The site on this DUF3037 domain-containing protein from Rhodothermales posed a problem of mixed chemistry: aliphatic and aromatic side chains lay among charged and polar ones, across both helices and loops. Covering such a surface displaces water, which is favorable over hydrocarbon but costly for any polar group left without a partner. The binder was an antibody Fv, numbered here sequentially along each chain. All structures and outcomes came from computational prediction, so real binding may differ.

Target sequence: MPAFDYALVRAVWVPTGDAVTVGVLLQCRQARFLDVRLADGADAAARLGLDAALLGRSLGSVRQIVQGGAEAGPVGRLPPSERFHFLTAVRSTALQTTAVRTGVTDDPAAALDRIAHSVLGTRAEEASGLGTSPPASRV

Starting design: VH: QVQLVESGGGLIQPGGSLRLSCAVSGFTVSDAIMTWVRQAPGKGLEWVSVIYYLDLINYADSVVGRFTISRDNSKNTLYLQMNSLRAEDTAVYYCASTSPESVLSQPLAYWGQGTLVTVSS VL: DIQMTQSPSTLSASVGDRVTITCRASQSDDDYVAWYQQKPGKAPKLLIYDTDNLESGVPSRFSGSGSGTEFTLTISSLQPDDFATYYCQQTRLSTEITFGQGTKVDIK

This is the structural model for those sequences.
Amino acid sequence: MPAFDYALVRAVWVPTGDAVTVGVLLQCRQARFLDVRLADGADAAARLGLDAALLGRSLGSVRQIVQGGAEAGPVGRLPPSERFHFLTAVRSTALQTTAVRTGVTDDPAAALDRIAHSVLGTRAEEASGLGTSPPASRV
Amino acid sequence: QVQLVESGGGLIQPGGSLRLSCAVSGFTVSDAIMTWVRQAPGKGLEWVSVIYYLDLINYADSVVGRFTISRDNSKNTLYLQMNSLRAEDTAVYYCASTSPESVLSQPLAYWGQGTLVTVSS
Amino acid sequence: DIQMTQSPSTLSASVGDRVTITCRASQSDDDYVAWYQQKPGKAPKLLIYDTDNLESGVPSRFSGSGSGTEFTLTISSLQPDDFATYYCQQTRLSTEITFGQGTKVDIK
């Protein structure tokens, strides 16, 4: 079964390190798959005392970079694996990822959905991320 | 021709605020990774803050919570809002950027002349 | 995060000498390294990017090499214009920008 990598996306209040998981980012290099599941961030912003508009824009930027293409700037032209590396190395005042973890799967989209339900539950927003595999369907 | 020009430095007392500006010509400020780098007198280069594509931002630990990086695309200008200034913030502050054509790395191809910030009583 | 450690901190050399400055990364990664020259009262100037690529307009006596955790800047025949402080930087795309502490090249 092909290997995949994933990281949790977290909203963070930097002075204390308090964090709320707001998403899951996953790649499968062999399938050229890259996709993300994100909560809207409003609950996380309220719980952490973050600027909700800023957090929302940062989450939108993550989606655009996952989708790739010219609209995400020069980083959008990178291969999926390099966009994954960029996103997992990115830190901001409000948005970070966990360390990368690995697994194996024949179906990266299903693996992403299972991890997202485990860590976001019903907070998951409908994802529109575009990897090199078939687009994630709306639930 | 690429040019970065910093302004807004000066003398300020501890606890004060300053806003630095970096006027950019020769490329669109949103097409490159923009940074602030400072150098205390007689010291090495210290990264302060970075703004990436789509407003992904990070700060050095020494300034997080006190400094805010931003840009205004209509004026093609990068900013650094510095609040709660301390004596250890005394430095020359450089605006620096990657080339818009950089893809896999972030070498700082363009630098401004620097603007001096002095924080003392 | 990756830390960059330069050696030596200072060196004395004569015009015509071969000079080598080393930068060591704290983690083995597929890192890209840049080198900068800075003269007193001036902004840094990019010399080398992506470990071994010479920036446009930089004299060919400058070269870079390295891989893994160890990277070098070499000046094959030191010229009077080369007395300056040199910095390395890790340049893989990330939200962290890390400079070495600098190497001052003084006239002997």

At the start, heavy-chain Y52, Y53, L54 and L56 in CDR-H2 covered a patch that included target S61, I65, P74, V75 and F86, while heavy-chain L104 in CDR-H3 met target L78. In CDR-L3, light-chain R92 and E96 formed salt bridges with target E82 and R91, respectively.

The light-chain L93Q variant gave a predicted loss of affinity. The leucine had only grazed target L78, H85 and F86, yet with glutamine the binder could not be placed reliably. A polar amide may have been a poor match for these largely nonpolar neighbors.

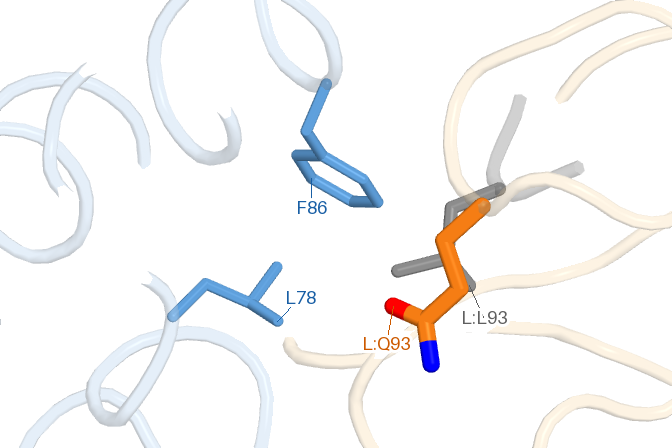
Light-chain L93Q is shown beside target L78 and F86, with the old side chain gray, the new one orange and target residues blue. These views use one predicted model apiece and draw its polar contacts as dashes; the discussion ignores those that don't recur across predictions.

Heavy-chain Y52R left the binder weaker in the prediction. The tyrosine had rested against target F86, whereas arginine yielded no dependable pose. Trading an aromatic ring for a flexible, charged side chain probably spoiled that packing.

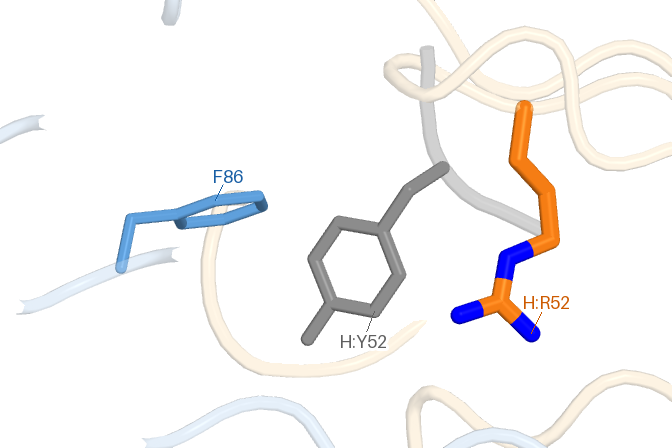
Heavy-chain Y52R is shown beside target F86.

For heavy-chain L54M, binding was expected to fall. Leucine had nestled among target S61, Q64, I65 and A72, with its backbone hydrogen-bonded to S61, and the methionine complex was too uncertain to interpret. Both residues are hydrophobic, which suggested that leucine's branched shape mattered.

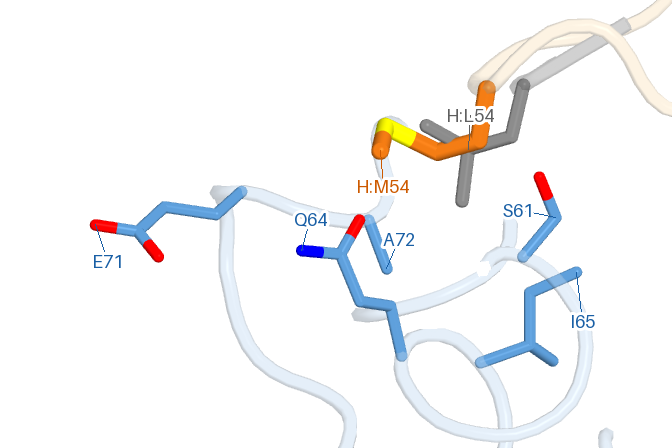
Heavy-chain L54M is shown among target S61, Q64, I65, E71 and A72.

With heavy-chain L108F and light-chain E96P, the binder was predicted to bind more strongly than the running best, until then the starting design. Heavy-chain position 108 had no lasting contact with the target before or after. Light-chain P96 gave up the salt bridge to target R91 and made nothing in its place, so the contacts did not explain the gain. Either mutation may have influenced loop shape, and both were carried forward.

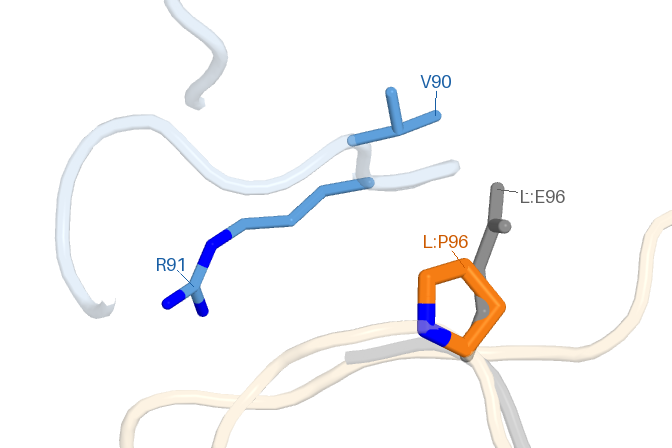
Light-chain E96P is shown near target V90 and R91.

The variant combining heavy-chain Y52H/Y53W with light-chain L93F/P96K showed a loss in predicted affinity. Heavy-chain H52 and light-chain F93 still touched target F86, and heavy-chain W53 still touched target P74. Light-chain K96 added packing against target V90 and a hydrogen bond to S92, but the backbone hydrogen bond that light-chain L93 made to target H85 in the running best disappeared. The new rings may have fitted less well despite reaching the same partners, though no single mutation could be blamed.

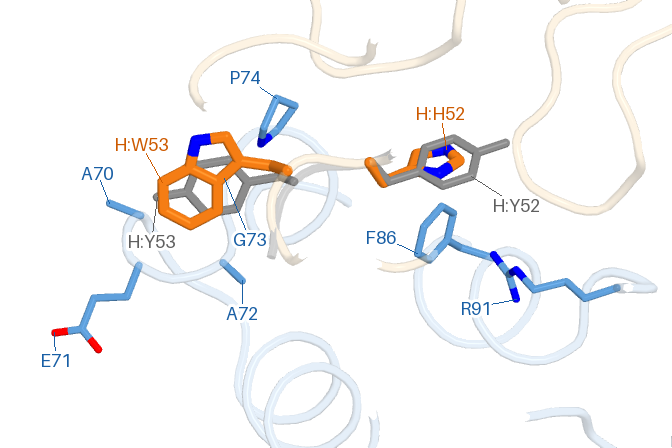
Heavy-chain Y52H/Y53W is shown with target residues including A72, P74, F86 and R91.

Heavy-chain Y52W with light-chain R92N/L93R/P96V left the binder far weaker by prediction, with no trustworthy pose. Previously, heavy-chain Y52 and light-chain L93 had lain against target F86, and light-chain R92 and L93 had hydrogen-bonded to target H85. Extra bulk and a charge beside the target phenylalanine were plausible causes, but could not be separated.

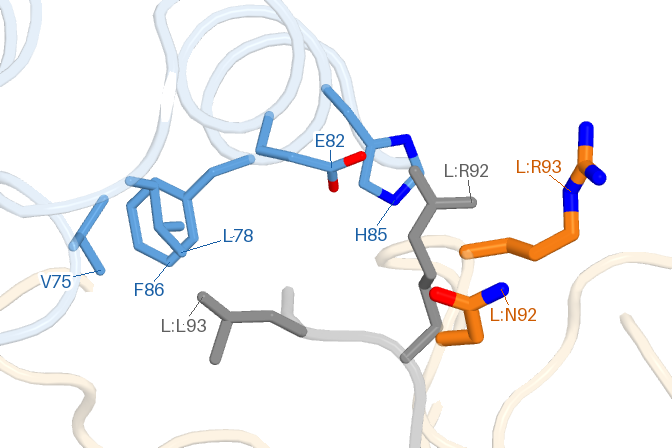
Light-chain R92N/L93R is overlaid on the earlier design's pose, near target V75, L78, E82, H85 and F86.

For light-chain R92Q, the model expected binding to rise. Arginine had touched and hydrogen-bonded to target H85, while glutamine held no steady contact. Heavy-chain L104, however, gained packing against target H85 and F86. Removing the long, charged side chain may have let CDR-H3 settle onto that helix. This variant became the running best.

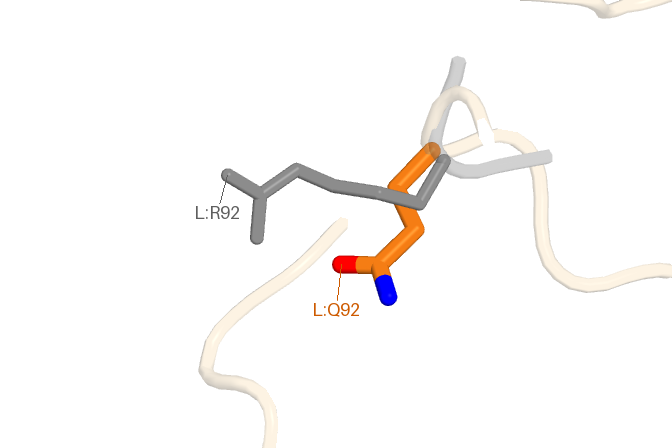
Light-chain R92Q is shown with the old binder laid onto the new pose.

With heavy-chain Y52L/L56Y/V103T/L104N, the binder was computed to bind far more weakly than the running best, and its placement became uncertain. Heavy-chain Y52 had contacted target F86 and V90, and heavy-chain L56 had met target S58, S61 and V90. Heavy-chain V103 and L104 together had covered target P74, V75, L78, E82, H85 and F86. Making that pair polar probably undermined the hydrophobic contact, although the reshaped CDR-H2 side chains could also have contributed.

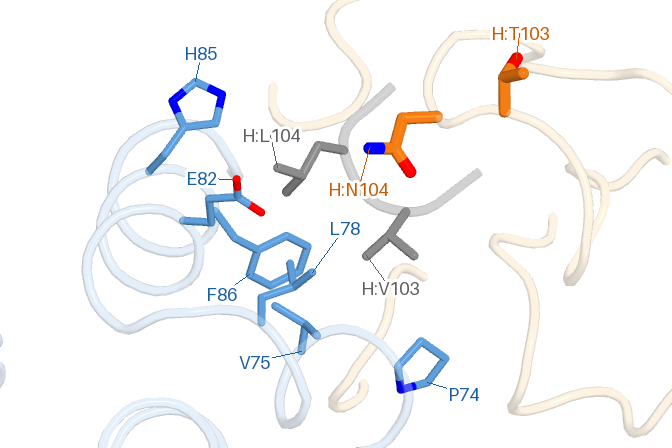
Heavy-chain V103T/L104N is overlaid on the earlier design's pose, against target P74, V75, L78, E82, H85 and F86.

The light-chain D29I variant brought a predicted gain in affinity and was kept. Neither residue at this CDR-L1 position engaged the target consistently, so direct contacts offered no explanation. An indirect effect of removing a negative charge or altering the loop was possible.

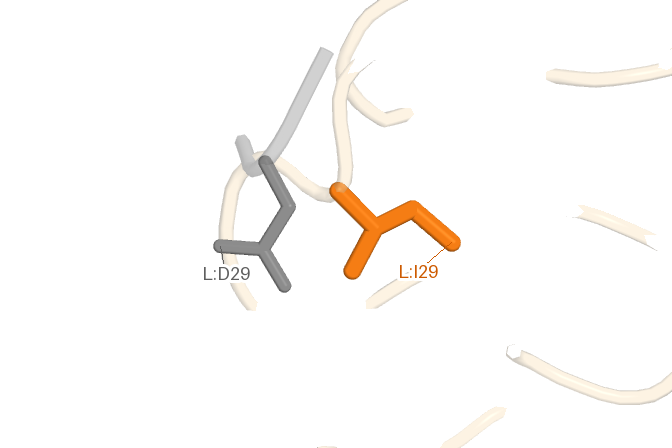
Light-chain D29I is shown with no target residue close enough to draw.

Heavy-chain S30G/I57T/N58V/L104M made for a far weaker binder in the model. Heavy-chain G30 lost a glancing contact with target P74, while heavy-chain T57 kept the backbone pairing with target T93 and added a backbone hydrogen bond to S92. Heavy-chain V58 still touched target S92 but lost both the packing against R91 and the hydrogen bond to its backbone, a bond valine's side chain cannot make. Heavy-chain M104 retained target L78, H85 and F86 but no longer met E82. Any of these losses could have mattered.

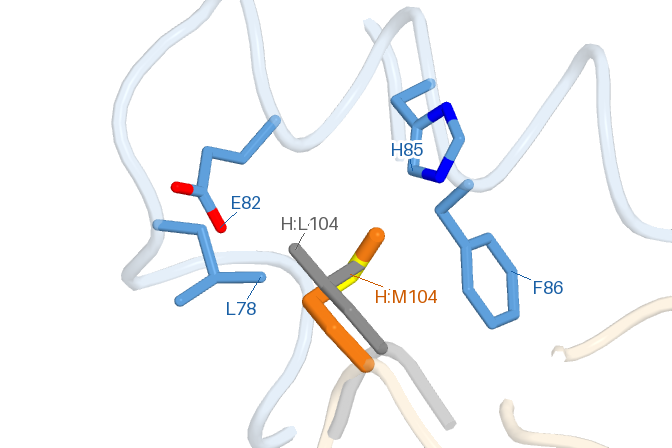
Heavy-chain L104M is shown against target L78, E82, H85 and F86.

For light-chain T95S, binding was expected to hold. Threonine had only brushed target R91, whereas serine hydrogen-bonded to its backbone. Heavy-chain N58 and the backbone of heavy-chain Y59 also gained hydrogen bonds to target T93. These bonds may have done little more than replace bonds to water, and the running best stayed unchanged.

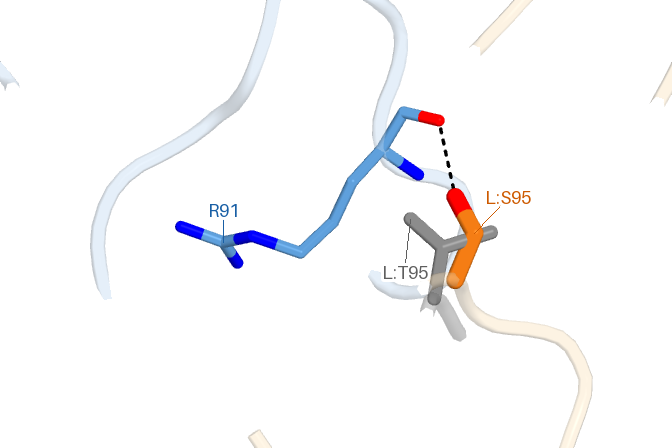
Light-chain T95S is shown beside target R91.

With heavy-chain Y52W/L104V, the binder was predicted to bind far more weakly than the running best, and no reliable complex emerged. The tyrosine had sat against target F86 and V90, and the leucine against target L78, E82, H85 and F86. Tryptophan may have crowded the shared phenylalanine while the shorter valine fell short of it.

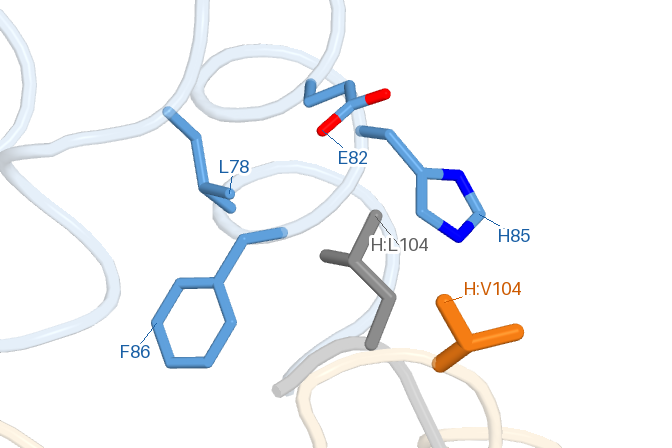
Heavy-chain L104V is overlaid on the earlier design's pose, beside target L78, E82, H85 and F86.

The variant pairing heavy-chain Y52W with light-chain T95P produced a large predicted loss of affinity. Without a credible pose, neither the tyrosine's contacts with target F86 and V90 nor the threonine's faint touch on target R91 could be traced to their replacements. Proline may have distorted CDR-L3, but every variant containing heavy-chain Y52W had fared far worse, which cast suspicion on tryptophan without isolating it.

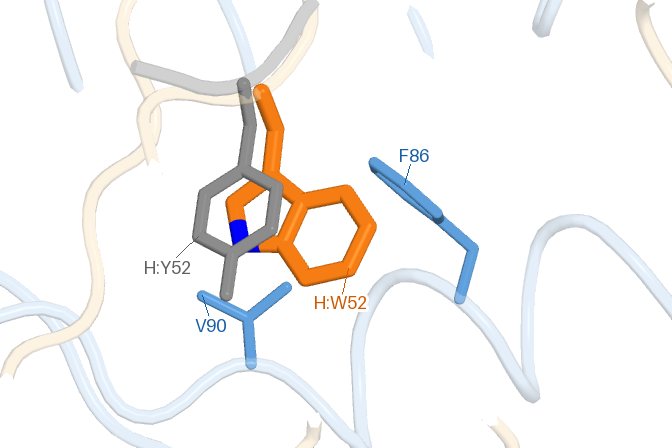
Heavy-chain Y52W is shown beside target F86 and V90.

Heavy-chain N58S/P107L with light-chain T51A/T95S left the binder stronger in the prediction, and all were retained. Heavy-chain S58 preserved the hydrogen bond to the backbone of target R91 while shedding asparagine's packing against R91 and S92. Light-chain S95 again turned a slight touch into a hydrogen bond to that same backbone. Further bonds joined the heavy-chain Y59 backbone to target T93 and light-chain S94 to the target A89 backbone, although heavy-chain L104 lost contact with target H85. Heavy-chain position 107 and light-chain position 51 had no stable target contact before or after. The small serines may have let the binder sit closer to the target loop, but light-chain T95S alone had been neutral, so the gain apparently required at least one of its companions.

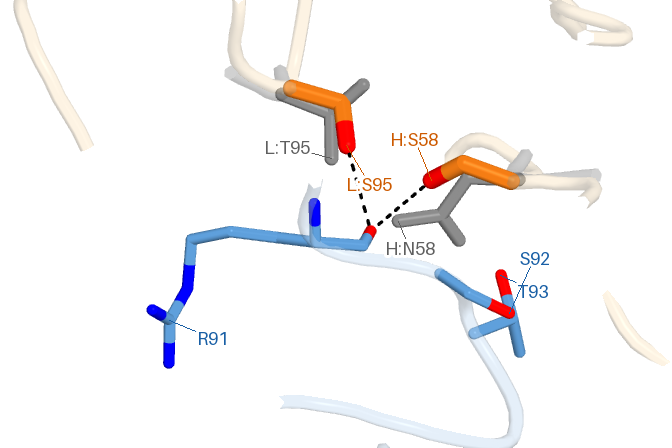
Heavy-chain N58S and light-chain T95S are shown with target R91, S92 and T93.

That variant was the best overall, with predicted binding far better than at the start. It carried heavy-chain N58S/P107L/L108F and light-chain D29I/T51A/R92Q/T95S/E96P.

Final design: VH: QVQLVESGGGLIQPGGSLRLSCAVSGFTVSDAIMTWVRQAPGKGLEWVSVIYYLDLISYADSVVGRFTISRDNSKNTLYLQMNSLRAEDTAVYYCASTSPESVLSQLFAYWGQGTLVTVSS VL: DIQMTQSPSTLSASVGDRVTITCRASQSIDDYVAWYQQKPGKAPKLLIYDADNLESGVPSRFSGSGSGTEFTLTISSLQPDDFATYYCQQTQLSSPITFGQGTKVDIK

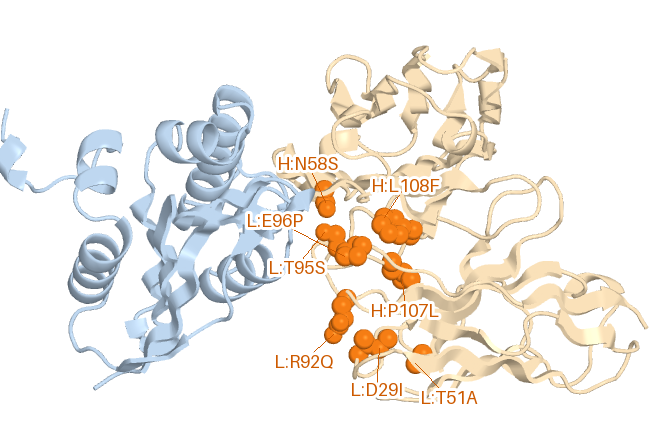
The whole final complex is shown with the target pale blue, the binder pale orange and side chains that differ from the start as orange spheres.

The predictions favored close-fitting hydrophobic cover over the target's helical patch. Heavy-chain Y52 and Y53 supplied aromatic rings against target F86, heavy-chain V103 and L104 spanned target P74, V75, L78 and F86, and heavy-chain L54 and L56 lay around target S61. Light-chain L93 added a leucine against target F86, A89 and V90. Single mutations supported keeping heavy-chain Y52 and L54 and light-chain L93, while the case for the others rested on contacts and combined changes.

Along target A89 to T93, the favored design used hydrogen bonds involving the backbone, made by heavy-chain I57 and Y59 and by serines at heavy-chain 58 and light-chain 94 and 95. Neither starting salt bridge was needed, and uncharged residues served at light-chain 92 and 96. The predictions argued against placing charged or strongly polar side chains on target F86, resizing heavy-chain Y52, or treating other hydrophobic residues as interchangeable with the interface leucines.